The target was dephospho-CoA kinase from Pseudomonadota.

Target sequence: MLRIGLTGGIGSGKSLVCDLFAAHGVPVIDSDAIAREIVAPGSELAEAVIREFGESFRDVTTGGLDRKGLRRLVFANSQARHRLEAMLHPKIVHELSRRQTGVGAPYCILSIPLLVESGLQDQVDRILVIDCPEASQVERVMHRDGVSRQETQAILASQASRDERLAHADDVIDNSGPPGDLDDQVAELHRKYLELAADGKR

Starting nanobody, numbered sequentially along the chain: QVQLQESGGGLVQAGGSLRLSCKASGITSTFPKMTWYRQAPGKERELVALIFLNGFTYTVDSVKGRFTISRDNVQNTVYLEMNNLKPEDTAVYYCNARHQSRGRNYWGQGTQVTVSS

Here is the predicted structure of the unmutated complex.
């Protein structure tokens, strides 16, 4: 099975593109969904994270991990980010591999927002980058999340640059235009990936 | 054997123009992306421009509007049109390609561009 690693910066439109591939019947394995599931309330890993970072990261409404609070901490503190990644990364990689087993499709999408930053390039056969100008990323995130421009720019600065992402890419979807332009690009890549999967693993 | 060969470098006055070429030989299929990098003395190699099979191009901000990348898929050649050259563009320019994320990266030997003031 051909493995397509899908990535892009915050506000680039990764989830929309994943939905379009899913509409073509393509399996999508979402690493953010996996991360949420392995730290679900009551899970052994969620309790381990709370022990490591403190009870202040316990969500009083669910009893589980305060993911928003922890996300803010790790964006501001690289040492905290490294500690959390060391706890989660092995489980996410294992689960990504496990969910590929028994999938009877020619290819799949592995949605990995931090693919470049986490060094997961070896987990995929091709890297697909969802790209748009940084100004568009800023506008979309500010509108979607209700955060300031300064907060949004800080998040962008913590991620791989557009240069770095495109340098790692084997394929690109251009999301600089209207959303309707994505349908044709996804359809073209879908045909390409079916052909590559049929030609074998070369 | 896959080889990338750069050409078109040289000495040029500031404000001048050059066209670099990179021909891929020994390939069985067209590269999905071809990339130009440059390296000035004592600096790390940096991205300049890249082009995908679908025609999508990207140039870094420092050369945006001055450099244009294009490709000829029949001849397996990528070009870099460099206009309004500046002394800070002086570097060895390298062509890079690969077939997939886990595949071998192929590099050319580089071509020197020198821009005098």

Every structure and every effect on binding reported here came from computation, not from experiment.

Design 1 made the edit L50N in CDR2. In its presence, predicted binding to the target appeared greatly diminished. Binder L50 had rested against target L166, and with asparagine there the nanobody could not be placed reliably. A polar amide was probably a poor partner for that hydrophobic side chain. The starting sequence remained the incumbent.

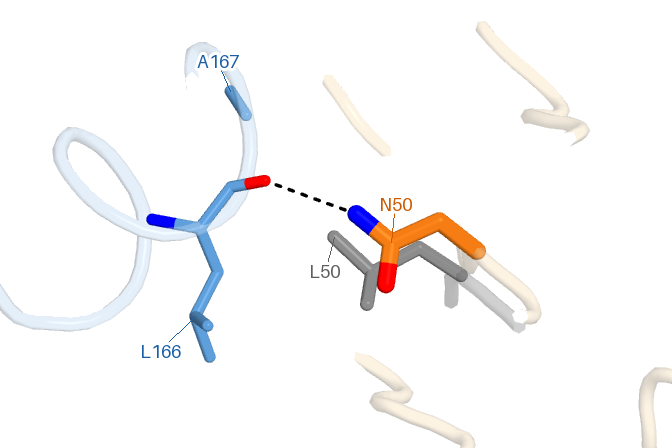
L50N beside target L166 and A167, with the old side chain in gray, the new one in orange and target residues in blue. The close-ups each come from a single predicted structure, whose polar contacts are dashed; the text follows the consensus of the predictions, so the two can differ.

Design 2 combined N54S in CDR2 with R98T and Q100M in CDR3. Flag on these edits: a large predicted affinity loss. Binder R98 had formed a salt bridge with target D170 and a hydrogen bond to the backbone of target H168, whereas T98 only grazed D170. Binder S54 lost a faint contact with target V172, M100 found target L196, and binder H99 and S101 lost hydrogen bonds. The missing salt bridge was a plausible cause, but this design did not isolate it.

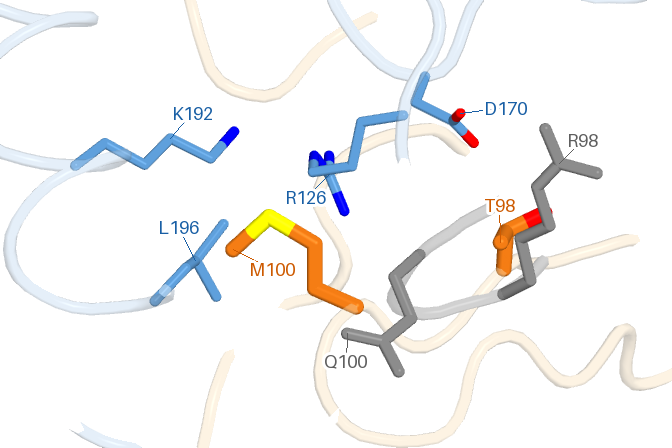
R98T and Q100M near target R126, D170, K192 and L196, with the old binder overlaid on the new pose.

Design 3 tried K33R in CDR1. Following this edit, the modelled complex showed impaired binding. Like the lysine, R33 hydrogen-bonded to the target backbone at L166, A167 and A169, but it no longer packed against A169. Binder S101 lost its bonds to target V124 and D125, although CDR3 gained others to target A167 and D170. The bulkier cation may have shifted the neighbouring loop.

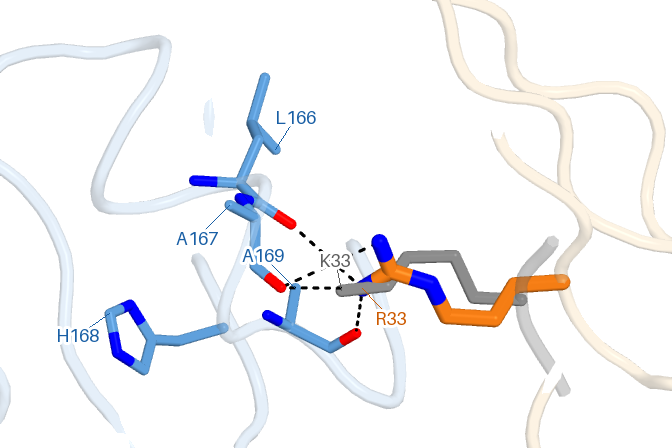
K33R with target L166, A167, H168 and A169.

Design 4 carried F52N and F56Y in CDR2, plus Q100N. With these edits present, predicted binding appeared sharply diminished, and no dependable binding pose emerged. Binder F52 had lain across target A169 to V172, F56 had met target L166, V172 and D174, and Q100 had been marginal. Losing the broad F52 ring was a reasonable suspect, though the effects could not be separated.

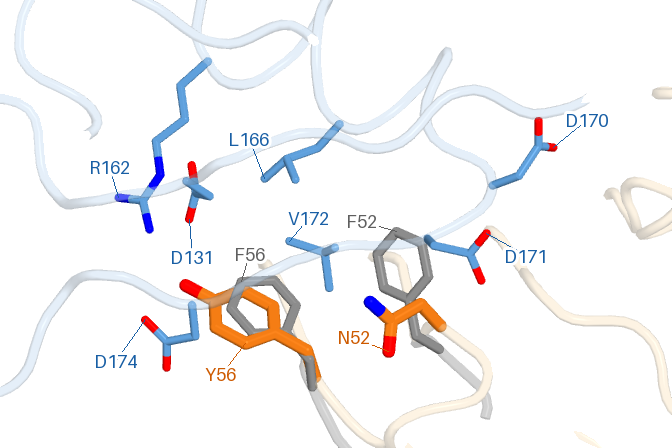
F52N and F56Y, overlaid on the earlier pose, near target D131, L166, D170, D171, V172 and D174.

Design 5 made R98Y alone. The flag here was a large computed loss of affinity. Tyrosine only brushed target D170, keeping neither the salt bridge nor the bond to the target H168 backbone. Binder Q100 settled against target R126, but binder H99 and S101 again lost hydrogen bonds. Together with design 2, this suggested that D170 favored a positively charged partner at this position.

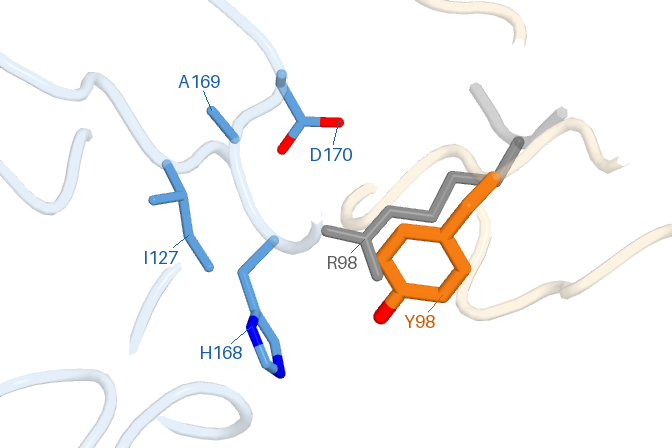
R98Y with target I127, H168, A169 and D170.

Design 6 introduced K33T. After this edit, the complex showed severely impaired binding in the prediction, and its geometry became uncertain. Threonine was presumably too short to reach the target backbone carbonyls that accepted hydrogen bonds from lysine. Since arginine had also fallen short, the site seemed to select for shape as well as charge.

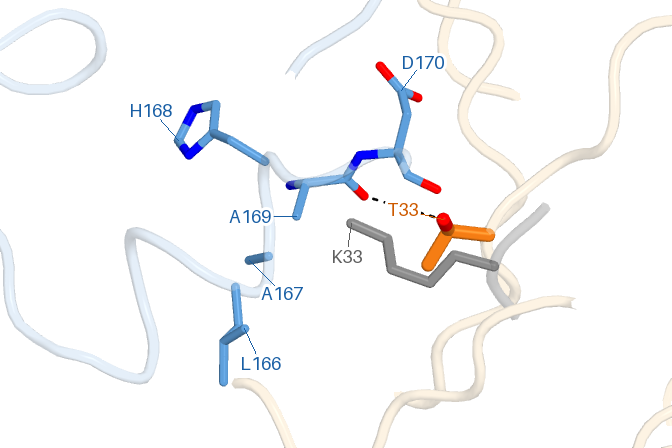
K33T beside target residues L166 through D170.

Design 7 tested R102N in CDR3. In the presence of R102N, modelled binding appeared diminished. Binder R102 had sat near the like-charged target R3, but had also leaned on target D122 and V124. Asparagine held no lasting contact, and binder R98, H99 and S101 lost hydrogen bonds. Those losses apparently outweighed any relief from repulsion.

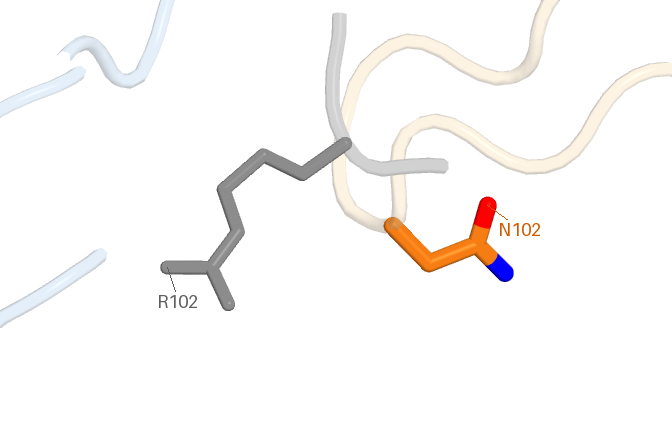
R102N, with the old binder overlaid on the new pose and no target residue near enough to draw.

Design 8 made F56L. Flag on F56L: a steep predicted drop in affinity. The phenyl ring had covered target L166, V172 and D174, and with leucine the binder had no trustworthy placement. Hydrophobicity alone seemed insufficient, perhaps because this surface suited a flat ring. The starting sequence was still the incumbent.

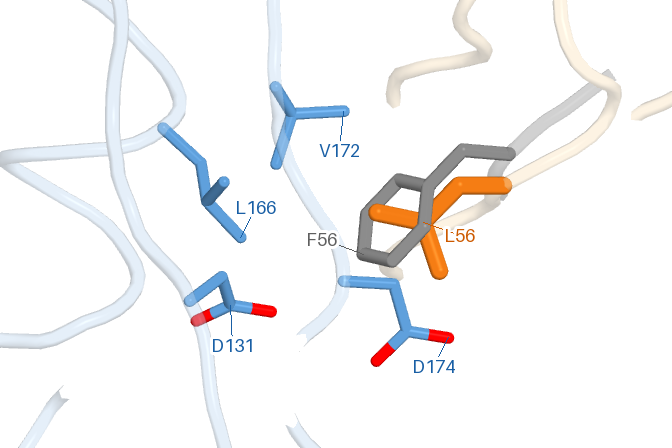
F56L with target D131, L166, V172 and D174.

Design 9 made F56Y on its own. Following this edit, the complex showed improved predicted binding. Tyrosine gave up the contact with target L166, stayed against target V172 and D174, and added a hydrogen bond to target D131. Binder R102 also gained a bond to the target V124 backbone. The hydroxyl probably helped by reaching a carboxylate while the ring kept its seat, which pointed to the other edits as the trouble in design 4. This design became the incumbent.

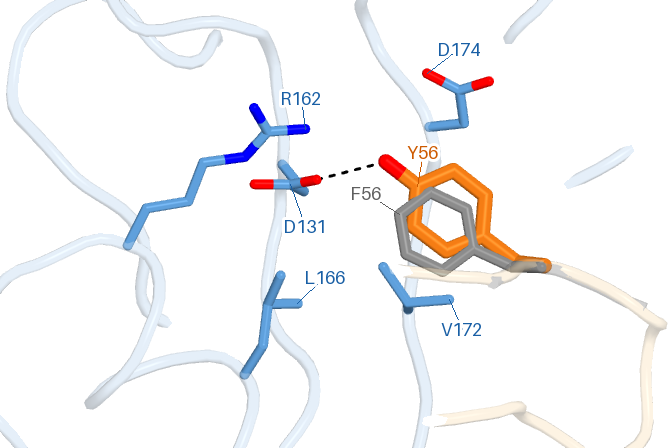
F56Y with target D131, R162, L166, V172 and D174.

Design 10 added L50P and Y58R in CDR2 and S101T in CDR3. In their presence, computed binding appeared much diminished. Binder P50 scarcely reached target L166. Binder R58 formed a salt bridge with target D163 but brought its charge close to target R162. Binder T101 lost the serine's hydrogen bonds to target V124, D125 and D170. Any of these changes could have contributed, as could strain from proline, and none was kept.

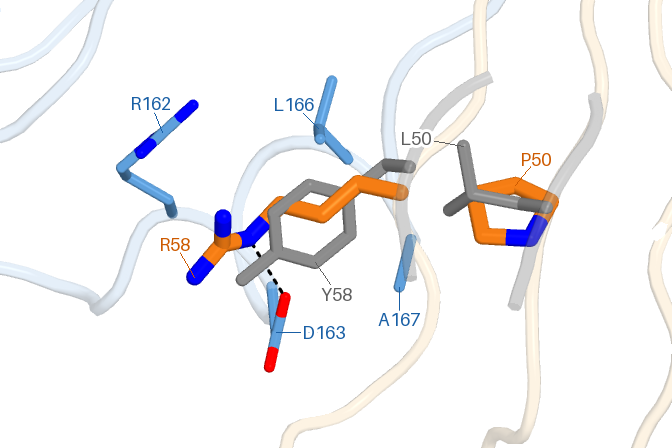
L50P and Y58R with target R162, D163, L166 and A167.

Design 11 tried Q100D. It was flagged as a predicted affinity gain. Binder Q100 had only skimmed target D125 and D170, and aspartate did much the same while also brushing target R126. Binder S101 gained packing and a hydrogen bond to the backbone at R126, while binder R102 traded its contact with target D122 and its bond to target V124 for packing against V124. Attraction to R126 was possible, but the direct contacts did not clearly explain the gain. The incumbent now carried F56Y and Q100D.

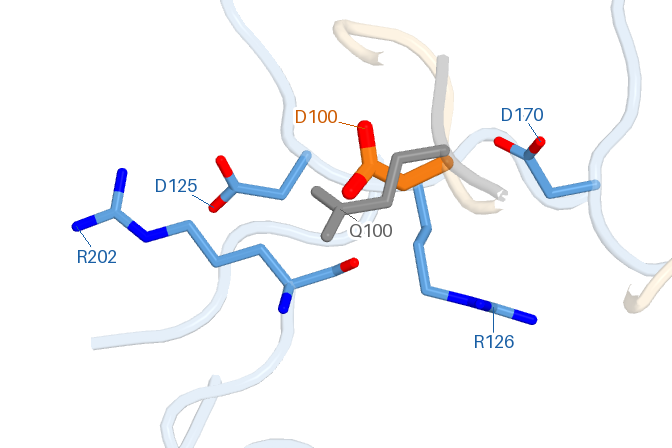
Q100D with target D125, R126, D170 and R202.

Design 12 introduced G103R in CDR3. Following G103R, the modelled complex showed weaker binding than the incumbent. Neither residue engaged the target consistently, yet binder P32 and H99 lost contacts with target R126, and binder S101 lost its bond to target V124. The effect looked indirect, possibly through a change in loop shape, and the incumbent stood.

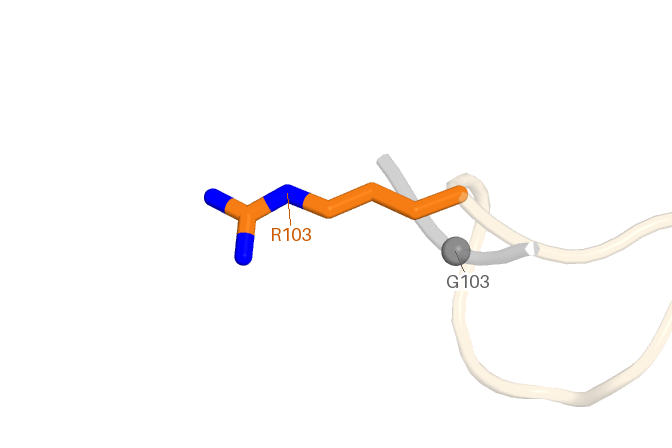
G103R, with no target residue within drawing distance.

Design 13 made Y56L. With leucine present, predicted binding appeared strongly diminished. Binder L56 still touched target V172 and D174 but could not hydrogen-bond to target D131. Binder P32 came away from target R126, and a new bond from binder N54 to the target V172 backbone did not compensate. Leucine had now trailed both aromatic residues, suggesting that the ring mattered along with the hydroxyl.

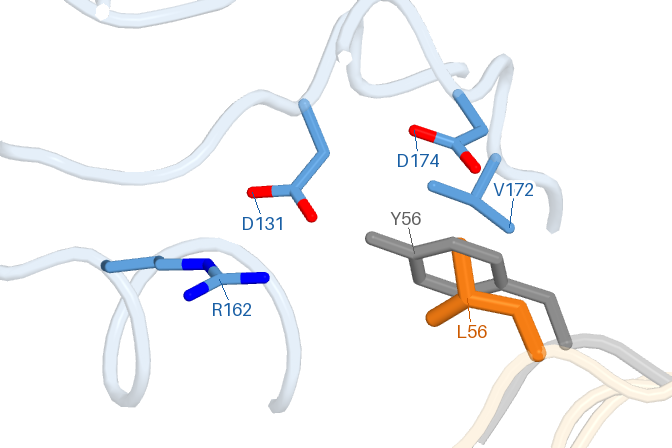
Y56L with target D131, R162, V172 and D174.

Design 14 combined P32A in CDR1 with Y58H and G103R. Flag on the combination: a computed affinity gain. Binder A32 lay against target D170, whereas proline had met target R126. Binder H58 kept the tyrosine's hydrogen bond to target D163 and its packing against target R162 and L166. This time binder R103 hydrogen-bonded to the target backbone at Q121 and V124.

Binder D100 also gained a salt bridge and a backbone hydrogen bond with target R126, though it drew near the like-charged target D171, and binder H99 and S101 lost hydrogen bonds. Because G103R alone had been unfavorable, its companions may have let CDR3 settle differently, but no single edit could be credited. All three entered the incumbent.

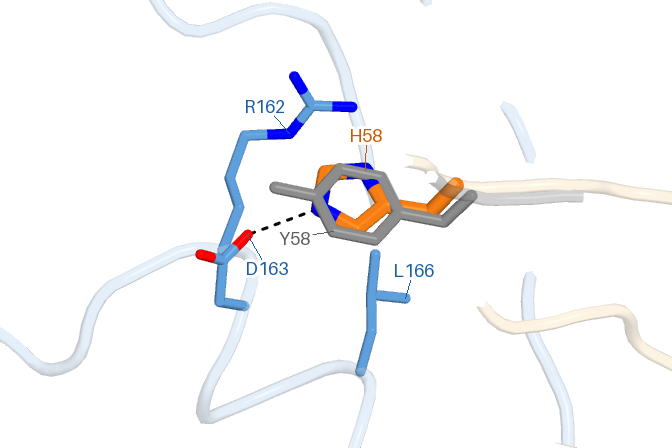
Y58H with target R162, D163 and L166.

Design 15 tested D100N. Following this edit, the complex showed essentially unchanged predicted binding. Binder D100 had formed salt bridges with target R126 and K192. Asparagine kept the backbone hydrogen bond to R126, hydrogen-bonded to K192 and removed the charge near target D171. Lost attraction and relieved repulsion may have roughly cancelled. The incumbent was retained.

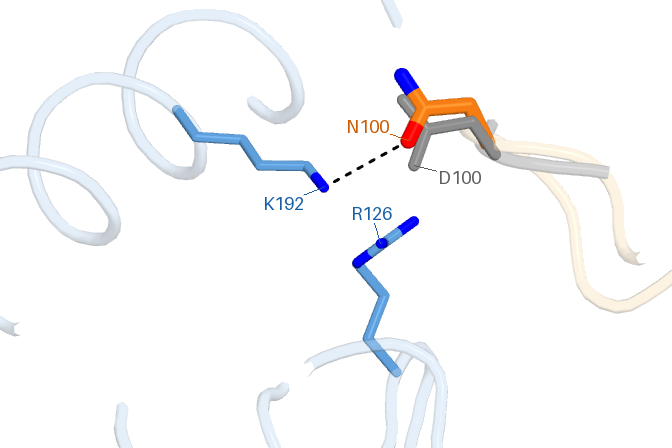
D100N with target R126 and K192.

The best overall was design 14, carrying P32A, F56Y, Y58H, Q100D and G103R. Its predicted binding was far better than that of the starting nanobody, and its interface was modelled with confidence.

Final sequence: QVQLQESGGGLVQAGGSLRLSCKASGITSTFAKMTWYRQAPGKERELVALIFLNGYTHTVDSVKGRFTISRDNVQNTVYLEMNNLKPEDTAVYYCNARHDSRRRNYWGQGTQVTVSS

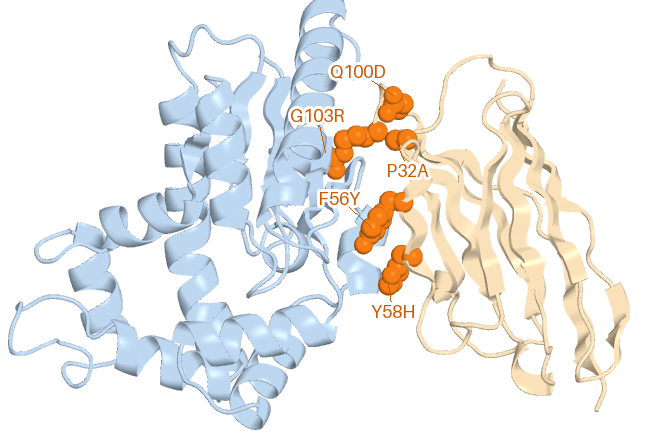
The whole final complex, with the target in pale blue, the binder in pale orange and side chains that differ from the start as orange spheres.

Taken together, the predictions favored a binder with lysine at 33 to bond to the target backbone at L166, A167 and A169, and arginine at 98 to pair with target D170. In CDR2 they favored leucine at 50 against target L166, and tyrosine at 56 to cover target V172 and reach target D131. Binder F52 spanned target A169 to V172, though it was never edited alone, and either tyrosine or histidine at binder position 58 supplied a hydrogen bond to target D163.

The rest of CDR3 depended more on context. Aspartate and asparagine served about equally at binder position 100, near target R126 and K192, and arginine was preferred to asparagine at 102. Arginine at 103 featured in a gain only alongside P32A and Y58H. The predictions disfavored a shorter or bulkier residue at binder position 33, a polar amide at 50, leucine in place of the ring at 56, and loss of the positive charge at 98.